Mutating a nanobody against a bacterial DUF4314 domain-containing protein

Target sequence: MKYPNKDYIEHLRRKYPPGTRLQLGCMEDEFPVPPGSMGTVECIDDAGQIHMNWDCGRSLALIPGVDSFSRLPVPKEKDGDAR

Starting nanobody: EVQLLESGGGEVQPGGSLRLSCAASGFTLSTSYTSWYRQAPGKQREWVSTILSNGFTKYAESVKGRFTISRDNAKNTLYLQMSSLRAEDTAVYYCAAVDLASRFRDYSDADSYDYWGQGTLVTVKP

Modelled complex:
């Protein structure tokens, strides 16, 4: 498999900067993060995976175009762990 | 052929320091996910630290502030600088790697890694 285009990686980094709050829709994995779980973006790697700090303590990365997820609204009080 | 070769293990007093090296051949570390793991006698293998291909680093809580993972791309070598060593750090230390293209999901899951070194023993004397 080829490595992703650098322009695509920069696009992802602009769209999902560190600190972005995301909510998981679903992922196909043997031990998935539960659907609906929330987390905070740590970084986008050179493979185009979104490395997450999930609120539940898991560390699984998201794969754009494969996993479903949505961006959470920015909380009035502060970004991050708000529900 | 792919090989990971650890070195730098040994005996050290509490509070001491060691630097582990993992020389890679047959693939490029700068385009890989690379990690250190350790296994104490009678214990399960434990994730220690990961460095991502873009240089972002992660550490297990038990080693934060004491261990530093790094990579020298010119030498194709992974390092673990260990300081403030404690008796509970005694273990065989392994390096592990997987190509960036492998759709790697969980850097703390040992099953994610395709390549492993033979291990180097670190003993922190009481």
């Amino acid at each position: 498999m080829k490595y992703p285009n650098k322009d695509y990686i920069e696009h992802l980094r602009r769209k999902y900067p560190p600190g972005t709050r995301l909510q998981l829709g679903c992922m196909e994995d043997e031990f998935p993060v539960p659907p609906g779980s929330m987390g905070t973006v740590e970084c986008i790697d050179d493979a185009g995976q979104i490395h997450m700090n999930w609120d539940c303590g898991r560390s699984l990365a998201l794969i754009p175009g494969v996993d479903s997820f949505s961006r959470l609204p920015v909380p009035k009080e502060k970004d991050g762990d708000a529900r | 052929e792919v090989q990971l070769l650890e070195s730098g293990g040994g005996e050290v007093q509490p509070g001491g320091s060691l630097r582990l090296s993992c020389a890679a051949s047959g693939f490029t570390l700068s385009t890989s996910y690379t990690s250190w793991y350790r296994q104490a006698p009678g214990k399960q293998r434990e994730w220690v630290s990961t460095i991502l291909s873009n240089g972002f680093t992660k550490y297990a809580e038990s080693v934060k502030g004491r261990f530093t993972i790094s990579r020298d791309n010119a030498k194709n070598t992974l390092y673990l600088q260990m300081s403030s060593l404690r008796a509970e750090d005694t273990a065989v230390y392994y390096c592990a790697a997987v190509d960036l293209a492998s759709r790697f999901r969980d850097y703390s899951d040992a099953d994610s890694y395709d390549y492993w070194g033979q291990g180097t023993l670190v003993t922190v004397k009481p």

The site centred on the target's strand residues Glu42 to Asp45, Gln49 and His51. The binder's CDR1 and CDR2 met the acidic stretch from Glu42 to Asp46, while CDR3 reached target loops bearing Tyr3, Asp29, Ser59 to Ile63 and Asp67. Numbering runs sequentially along each chain. All structures and binding outcomes here were predicted, and none was measured.

The first step was Ser53Tyr + Arg103Leu + Asp106Glu. Ser53 had hydrogen-bonded to target Asp46, Arg103 lay against Ile63, and Asp106 engaged Ser59 and Leu60. The modelled interface deteriorated, and the starting design remained the parent, the design on which further mutations were made. With no reliable pose, no single mutation could be blamed.

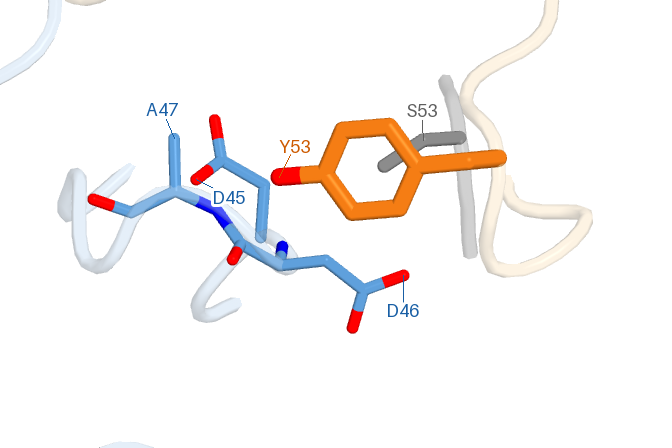
Ser53Tyr laid onto the parent's pose, with the old side chain gray, the new one orange, and target Asp45, Asp46 and Ala47 blue. Only one of the repeated predictions is pictured each time, with dashes for its possible hydrogen bonds; the text counts only contacts that most of the models share.

Asn54His replaced a CDR2 residue that hydrogen-bonded to the backbone of target Ile44. The predicted effect was neutral, so the parent stayed. Histidine rested against target Asp45 instead, and binder Arg103 lost touch with target Ile63; the new packing may have offset the losses.

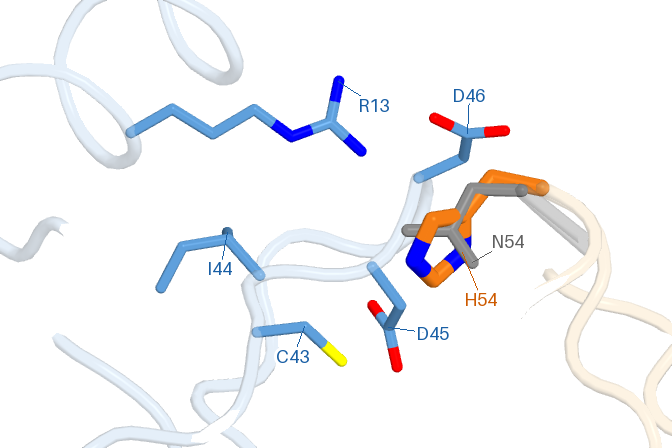
Asn54His beside target Ile44, Asp45 and Asp46.

Phe104Gln altered a CDR3 residue whose backbone bonded to target Gln49. Predicted binding hardly moved, and the mutation was dropped. A main-chain bond need not depend on the side chain, although the pose was too uncertain to confirm that it survived.

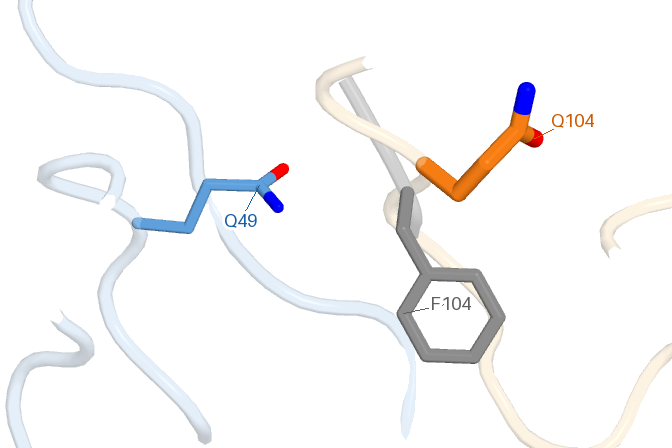
Phe104Gln next to target Gln49.

In Val98Leu + Asp99Glu + Tyr107Trp, the valine had no steady contact, the aspartate bonded to target Tyr3, and the tyrosine lay against Ser59. The variant was expected to be a weaker binder and was set aside. Tryptophan may have been too bulky, but the mutations were not separated and the pose was unreliable.

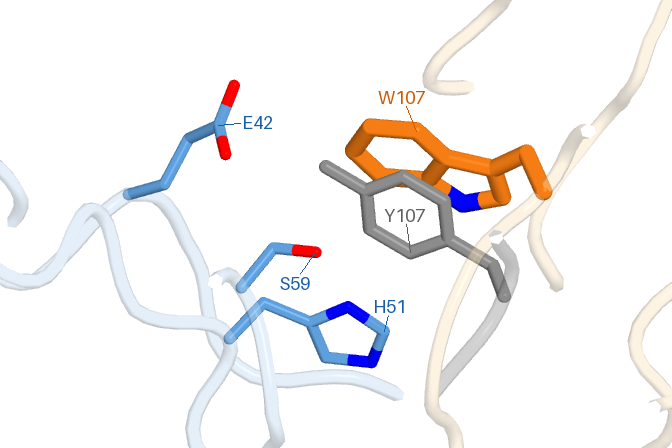
Tyr107Trp with target Glu42, His51 and Ser59.

Ala101Trp enlarged a CDR3 residue that only grazed target Tyr3. The modelled interface was about as good as before, and alanine was retained. The ring could not be placed with confidence, and its extra surface brought no evident benefit.

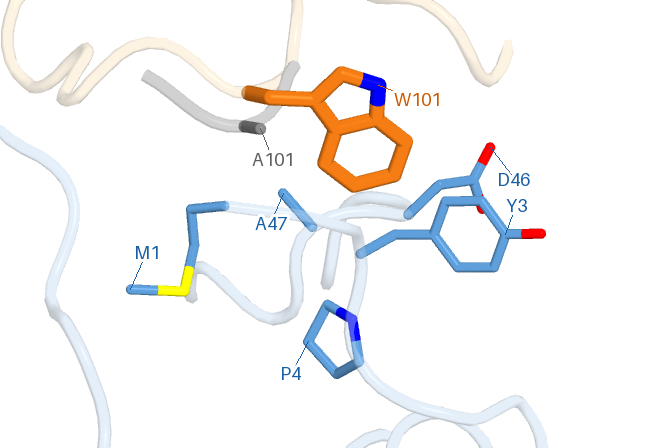
Ala101Trp near target Met1, Tyr3 and Pro4.

Next came Leu29Phe + Asp99Glu + Ala101Pro. Binder Leu29, in CDR1, had no steady contact, while Asp99 bonded to target Tyr3 and Ala101 brushed it. The modelled interface improved, and this became the parent. Neither Phe29 nor Glu99 held a steady contact, but the backbones of Pro101 and Ser102 now bonded to target Gln49, and Arg103 gained a salt bridge to target Asp29 and packing against Leu60. In exchange, binder Tyr33 lost its bond to Gln49, and Leu100 left target Asp46 and Ala47. Proline restricts the backbone and may have settled CDR3 into a favorable shape, though its share cannot be separated from the others'.

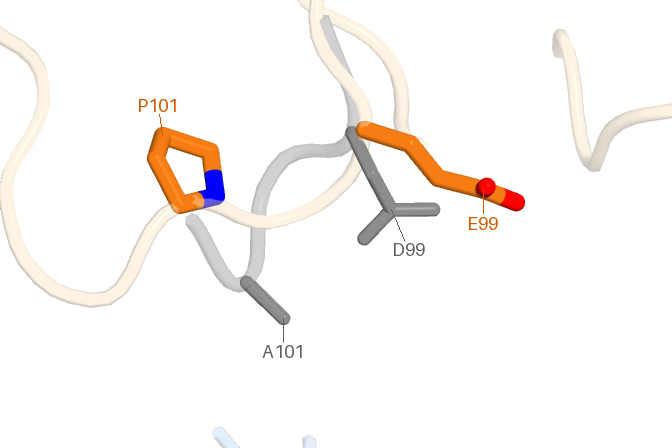
Ala101Pro and Asp99Glu, with the old binder laid onto the new pose.

Asn54Ser + Pro101Leu + Asp106Ser changed the partners of target Ile44 and Gln49, along with an aspartate that now paired with target Arg58 and bonded to the backbone of Ser59 and Leu60. The predicted effect was negative, and the parent stood. No dependable pose emerged; losing either the proline's rigidity or the aspartate's charge could have been responsible.

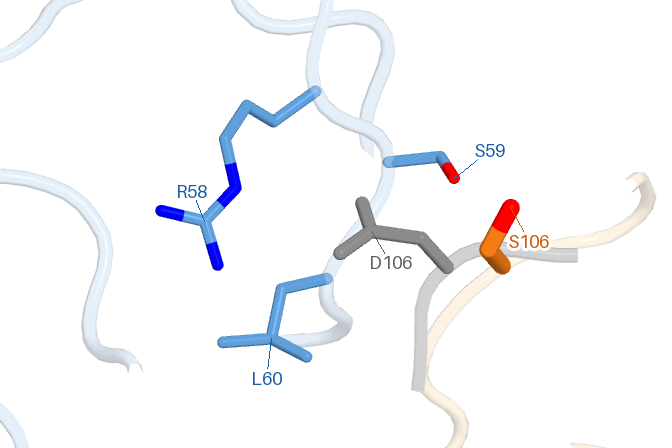
Asp106Ser beside target Arg58, Ser59 and Leu60.

Lys58His + Arg103Leu + Tyr107Thr followed. Binder Lys58 had formed a salt bridge with target Glu42, Arg103 with Asp29 and Asp67, and Tyr107 had contacted Ser59. This variant was expected to be a far weaker binder and was discarded. Its pose was unresolved, but removing positive charges opposite acidic residues was a plausible cause.

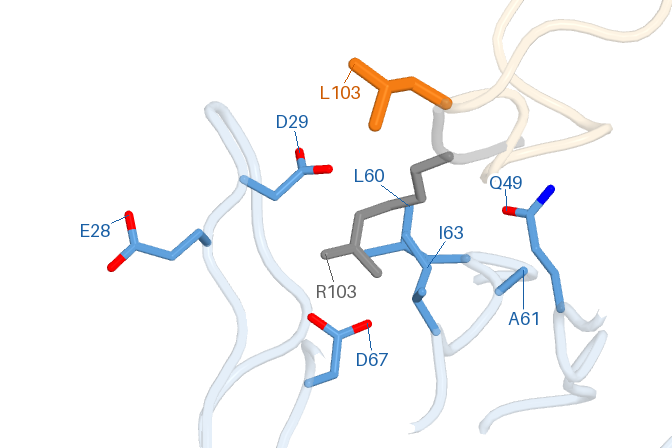
Arg103Leu among target Asp29, Leu60, Ile63 and Asp67.

Ser102Gly removed the side chain of a CDR3 residue bonded through its backbone to target Gln49. The modelled interface deteriorated sharply, so serine stayed. That contact alone does not explain the result, since glycine can make the same bond, and there was no trustworthy pose. Added flexibility may have unsettled the loop.

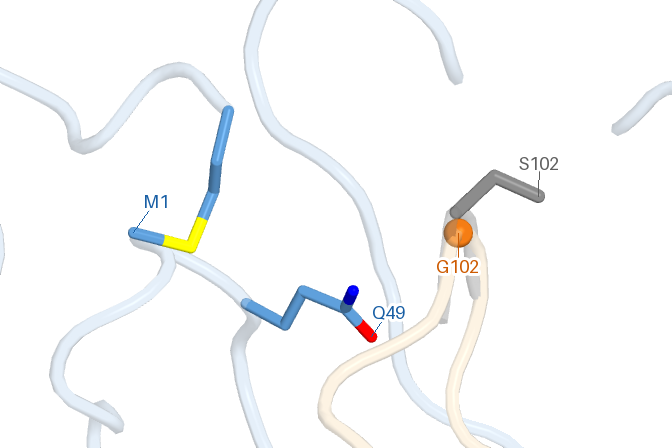
Ser102Gly with target Met1 and Gln49.

Arg103Gly took away a side chain that paired with target Asp29 and Asp67, lay along Leu60, Ala61 and Ile63, and bonded to the Ala61 backbone. The predicted effect was negative, and the parent was kept. The variant could not be placed reliably, but glycine offers neither charge nor packing surface, which probably accounted for the loss.

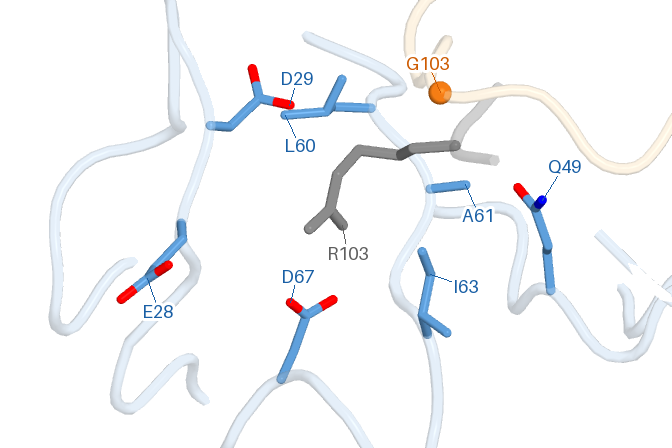
Arg103Gly laid onto the parent's pose, with target Asp29, Ala61 and Asp67.

Arg103Lys put a different positive group opposite the same target aspartates. It was expected to be a weaker binder and was not adopted. Although the pose was uncertain, charge alone appeared insufficient: lysine lacks arginine's flat guanidinium group, which can donate hydrogen bonds in several directions.

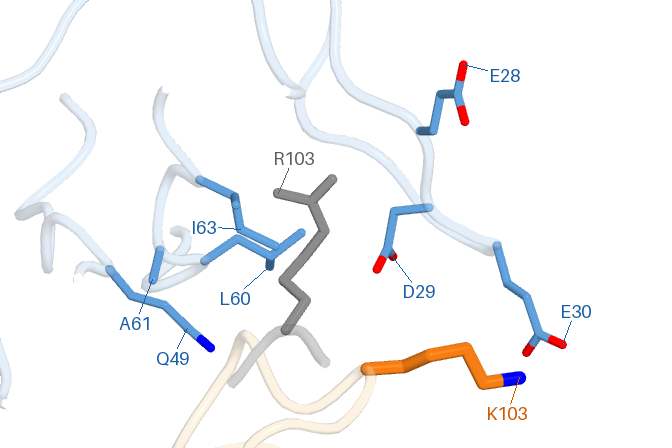
Arg103Lys near target Glu28, Asp29 and Ala61.

Tyr33Phe + Asn54Leu + Phe56Asn spanned CDR1 and CDR2. Tyr33 had bonded to target Asp45 and touched His51, Asn54 bonded to the Ile44 backbone, and Phe56 covered Glu42 and Cys43. The modelled interface deteriorated greatly, leaving the parent in place. No pose was convincing, but losing hydrogen-bonding groups and aromatic packing together may have loosened the hold on this strand.

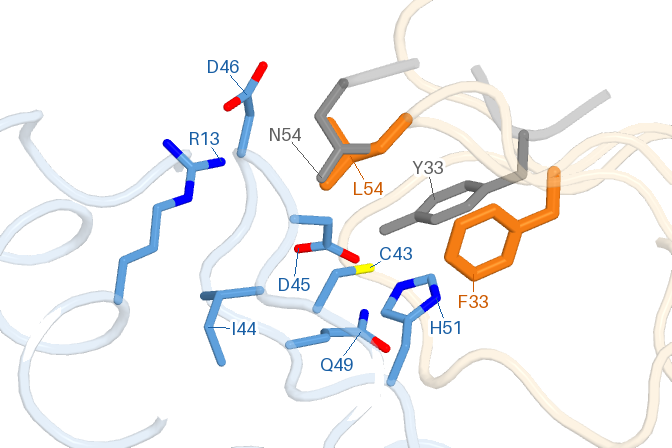
Asn54Leu and Tyr33Phe around target Ile44, Asp45 and His51.

Phe56Tyr + Arg103Tyr + Asp106Gly changed the ring over target Glu42 and Cys43, the arginine facing Asp29 and Asp67, and the aspartate facing Arg58. The predicted effect was strongly negative, and nothing was carried forward. Loss of the CDR3 salt bridges seemed the likeliest reason, though no firm pose supported it.

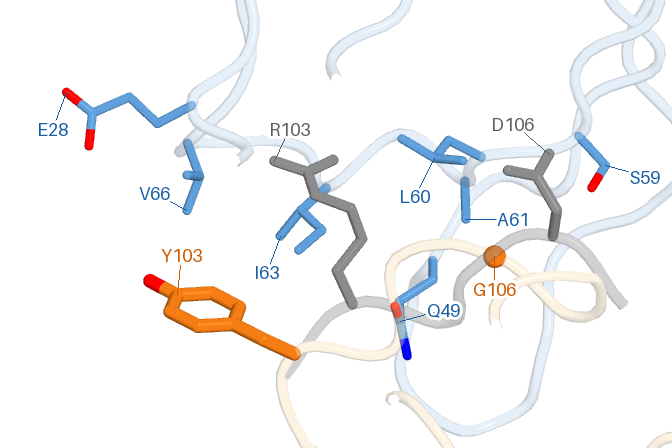
Arg103Tyr and Asp106Gly with target Ser59, Leu60, Ala61 and Ile63.

Tyr107Leu replaced a residue that leaned on target Ser59 and bonded to it through the backbone. The variant was expected to be a stronger binder and became the parent. Leucine only skimmed target His51. Elsewhere, binder Tyr33 gained bonds to the backbone of target Asp46 and Ala47, and Arg105 settled against Met27, while Arg103 gave up its Asp29 salt bridge, Leu60 packing and Ala61 bond. Leucine's own contact does not explain the gain, which may have come from this wider adjustment.

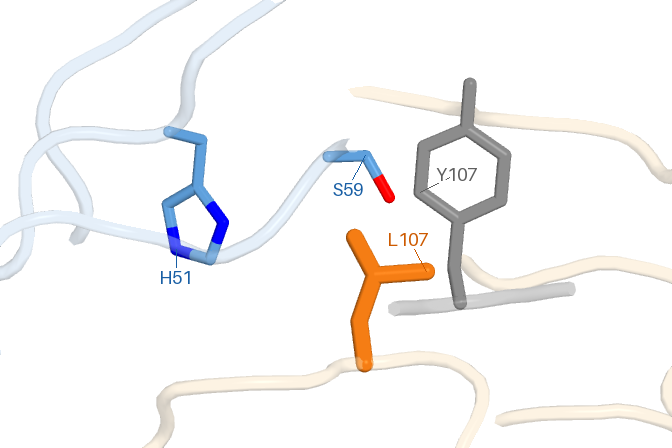
Tyr107Leu with target His51 and Ser59.

In Tyr33His + Leu107Tyr + Ser112Asn, Tyr33 had engaged target Asp45 through Ala47, Leu107 had scarcely reached His51, and Ser112 had no steady contact. The modelled interface improved, making this the parent. His33 kept the hydrogen bond and packing with target Asp45, without the backbone bonds. Tyr107 recovered Ser59, and Arg103 regained what it had just lost, while Arg105 let go of target Met27 and the backbones of Glu28 and Ala61. Because position 107 had reverted, the advance over the earlier Tyr107 parent lay in His33, Asn112 or both. Histidine, a compact donor beside an aspartate, was the more direct candidate, but it was not tested alone.

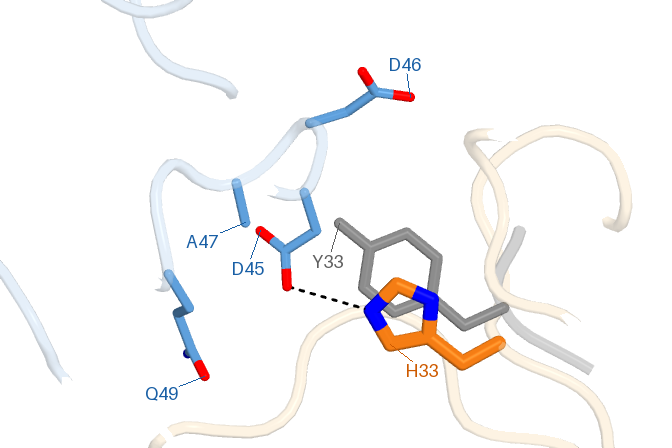
Tyr33His facing target Asp45, Asp46 and Ala47.

Lys58Asn + Leu100Ile + Arg105Asn altered the lysine paired with target Glu42, the leucine against Tyr3, and an arginine that paired with Asp29 and lay on Leu60. A much weaker binder was predicted, and the parent was retained. Ile100 and Asn105 preserved the packing, but Asn58 hardly reached Glu42 and neither salt bridge remained, which pointed to the lost charges.

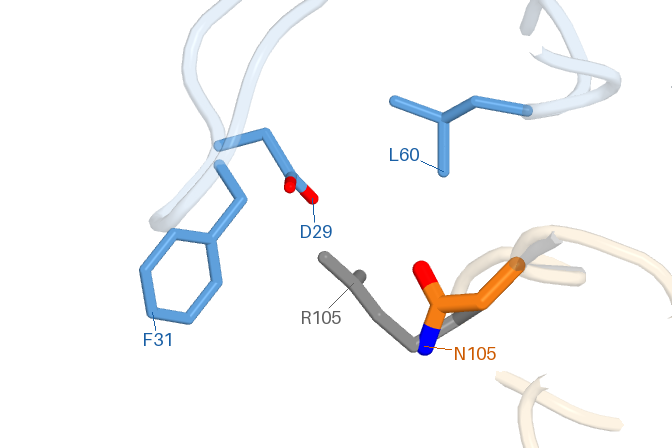
Arg105Asn near target Asp29, Phe31 and Leu60.

Ser53Phe + Arg103Glu + Asp106Asn replaced the serine bonded to target Asp46, the arginine paired with Asp29 and Asp67, and the aspartate paired with Arg58. The modelled interface deteriorated severely, and the variant was dropped. Its pose was unclear, but glutamate would be expected to repel this acidic patch, and the other mutations may have added to the cost.

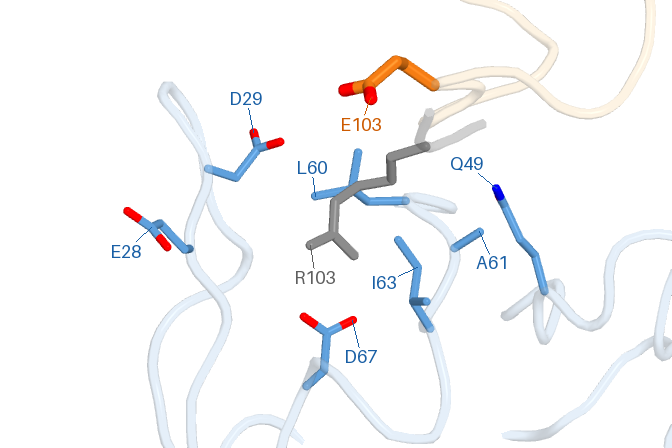
Arg103Glu laid onto the parent's pose, with target Glu28, Asp29 and Asp67.

Asp106Tyr changed only the residue that paired with target Arg58 and bonded to the backbone of Ser59 and Leu60. The predicted effect was strongly negative, so aspartate stayed. No secure pose resulted, but a bulky neutral ring presumably could not replace a small carboxylate that served both a charge and the main chain.

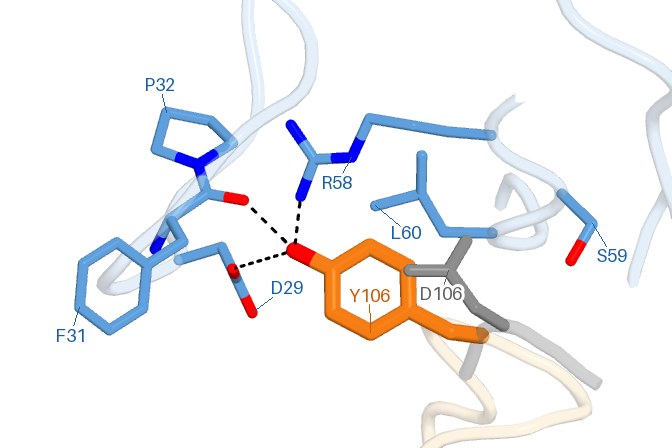
Asp106Tyr beside target Arg58, Ser59 and Leu60.

The best design was the parent from the fifteenth step, carrying Leu29Phe + Tyr33His + Asp99Glu + Ala101Pro + Ser112Asn relative to the start. It was expected to be a far stronger binder, and its interface was modelled with confidence.

Final nanobody: EVQLLESGGGEVQPGGSLRLSCAASGFTFSTSHTSWYRQAPGKQREWVSTILSNGFTKYAESVKGRFTISRDNAKNTLYLQMSSLRAEDTAVYYCAAVELPSRFRDYSDADNYDYWGQGTLVTVKP

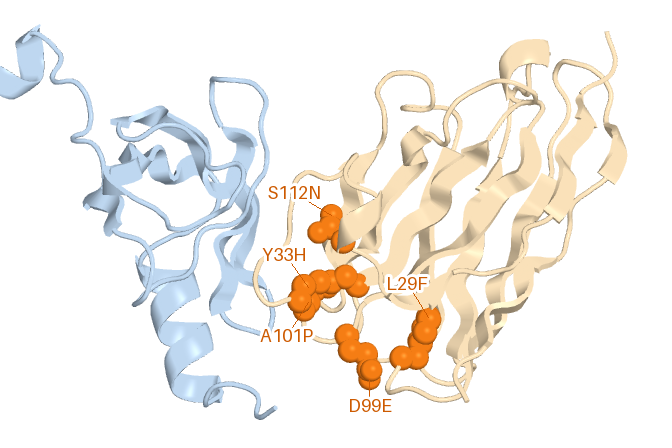
The final complex, with the target pale blue, the binder pale orange, and side chains that differ from the start as orange spheres.

The predictions favored a binder that matched this target's charges: Arg103 and Arg105 toward the patch around target Asp29 and Asp67, Lys58 toward target Glu42, and Asp106 toward target Arg58 and the adjoining backbone. Single mutations supported arginine at 103, even over lysine, and aspartate over tyrosine at 106; the evidence for 58 and 105 came from combined mutations. The favored CDR3 also offered its backbone to target Gln49 through Pro101, Ser102 and Phe104.

Along the target strand, the best model used a hydrogen-bonding ring at binder position 33, small polar side chains at 53 and 54, and an aromatic at 56. There was some latitude, with histidine tolerated at 54, glutamine at 104, and leucine or tyrosine serving at 107. The predictions argued against neutralizing or reversing the paired charges, stripping polar and packing groups from CDR1 and CDR2 together, and placing glycine at 102.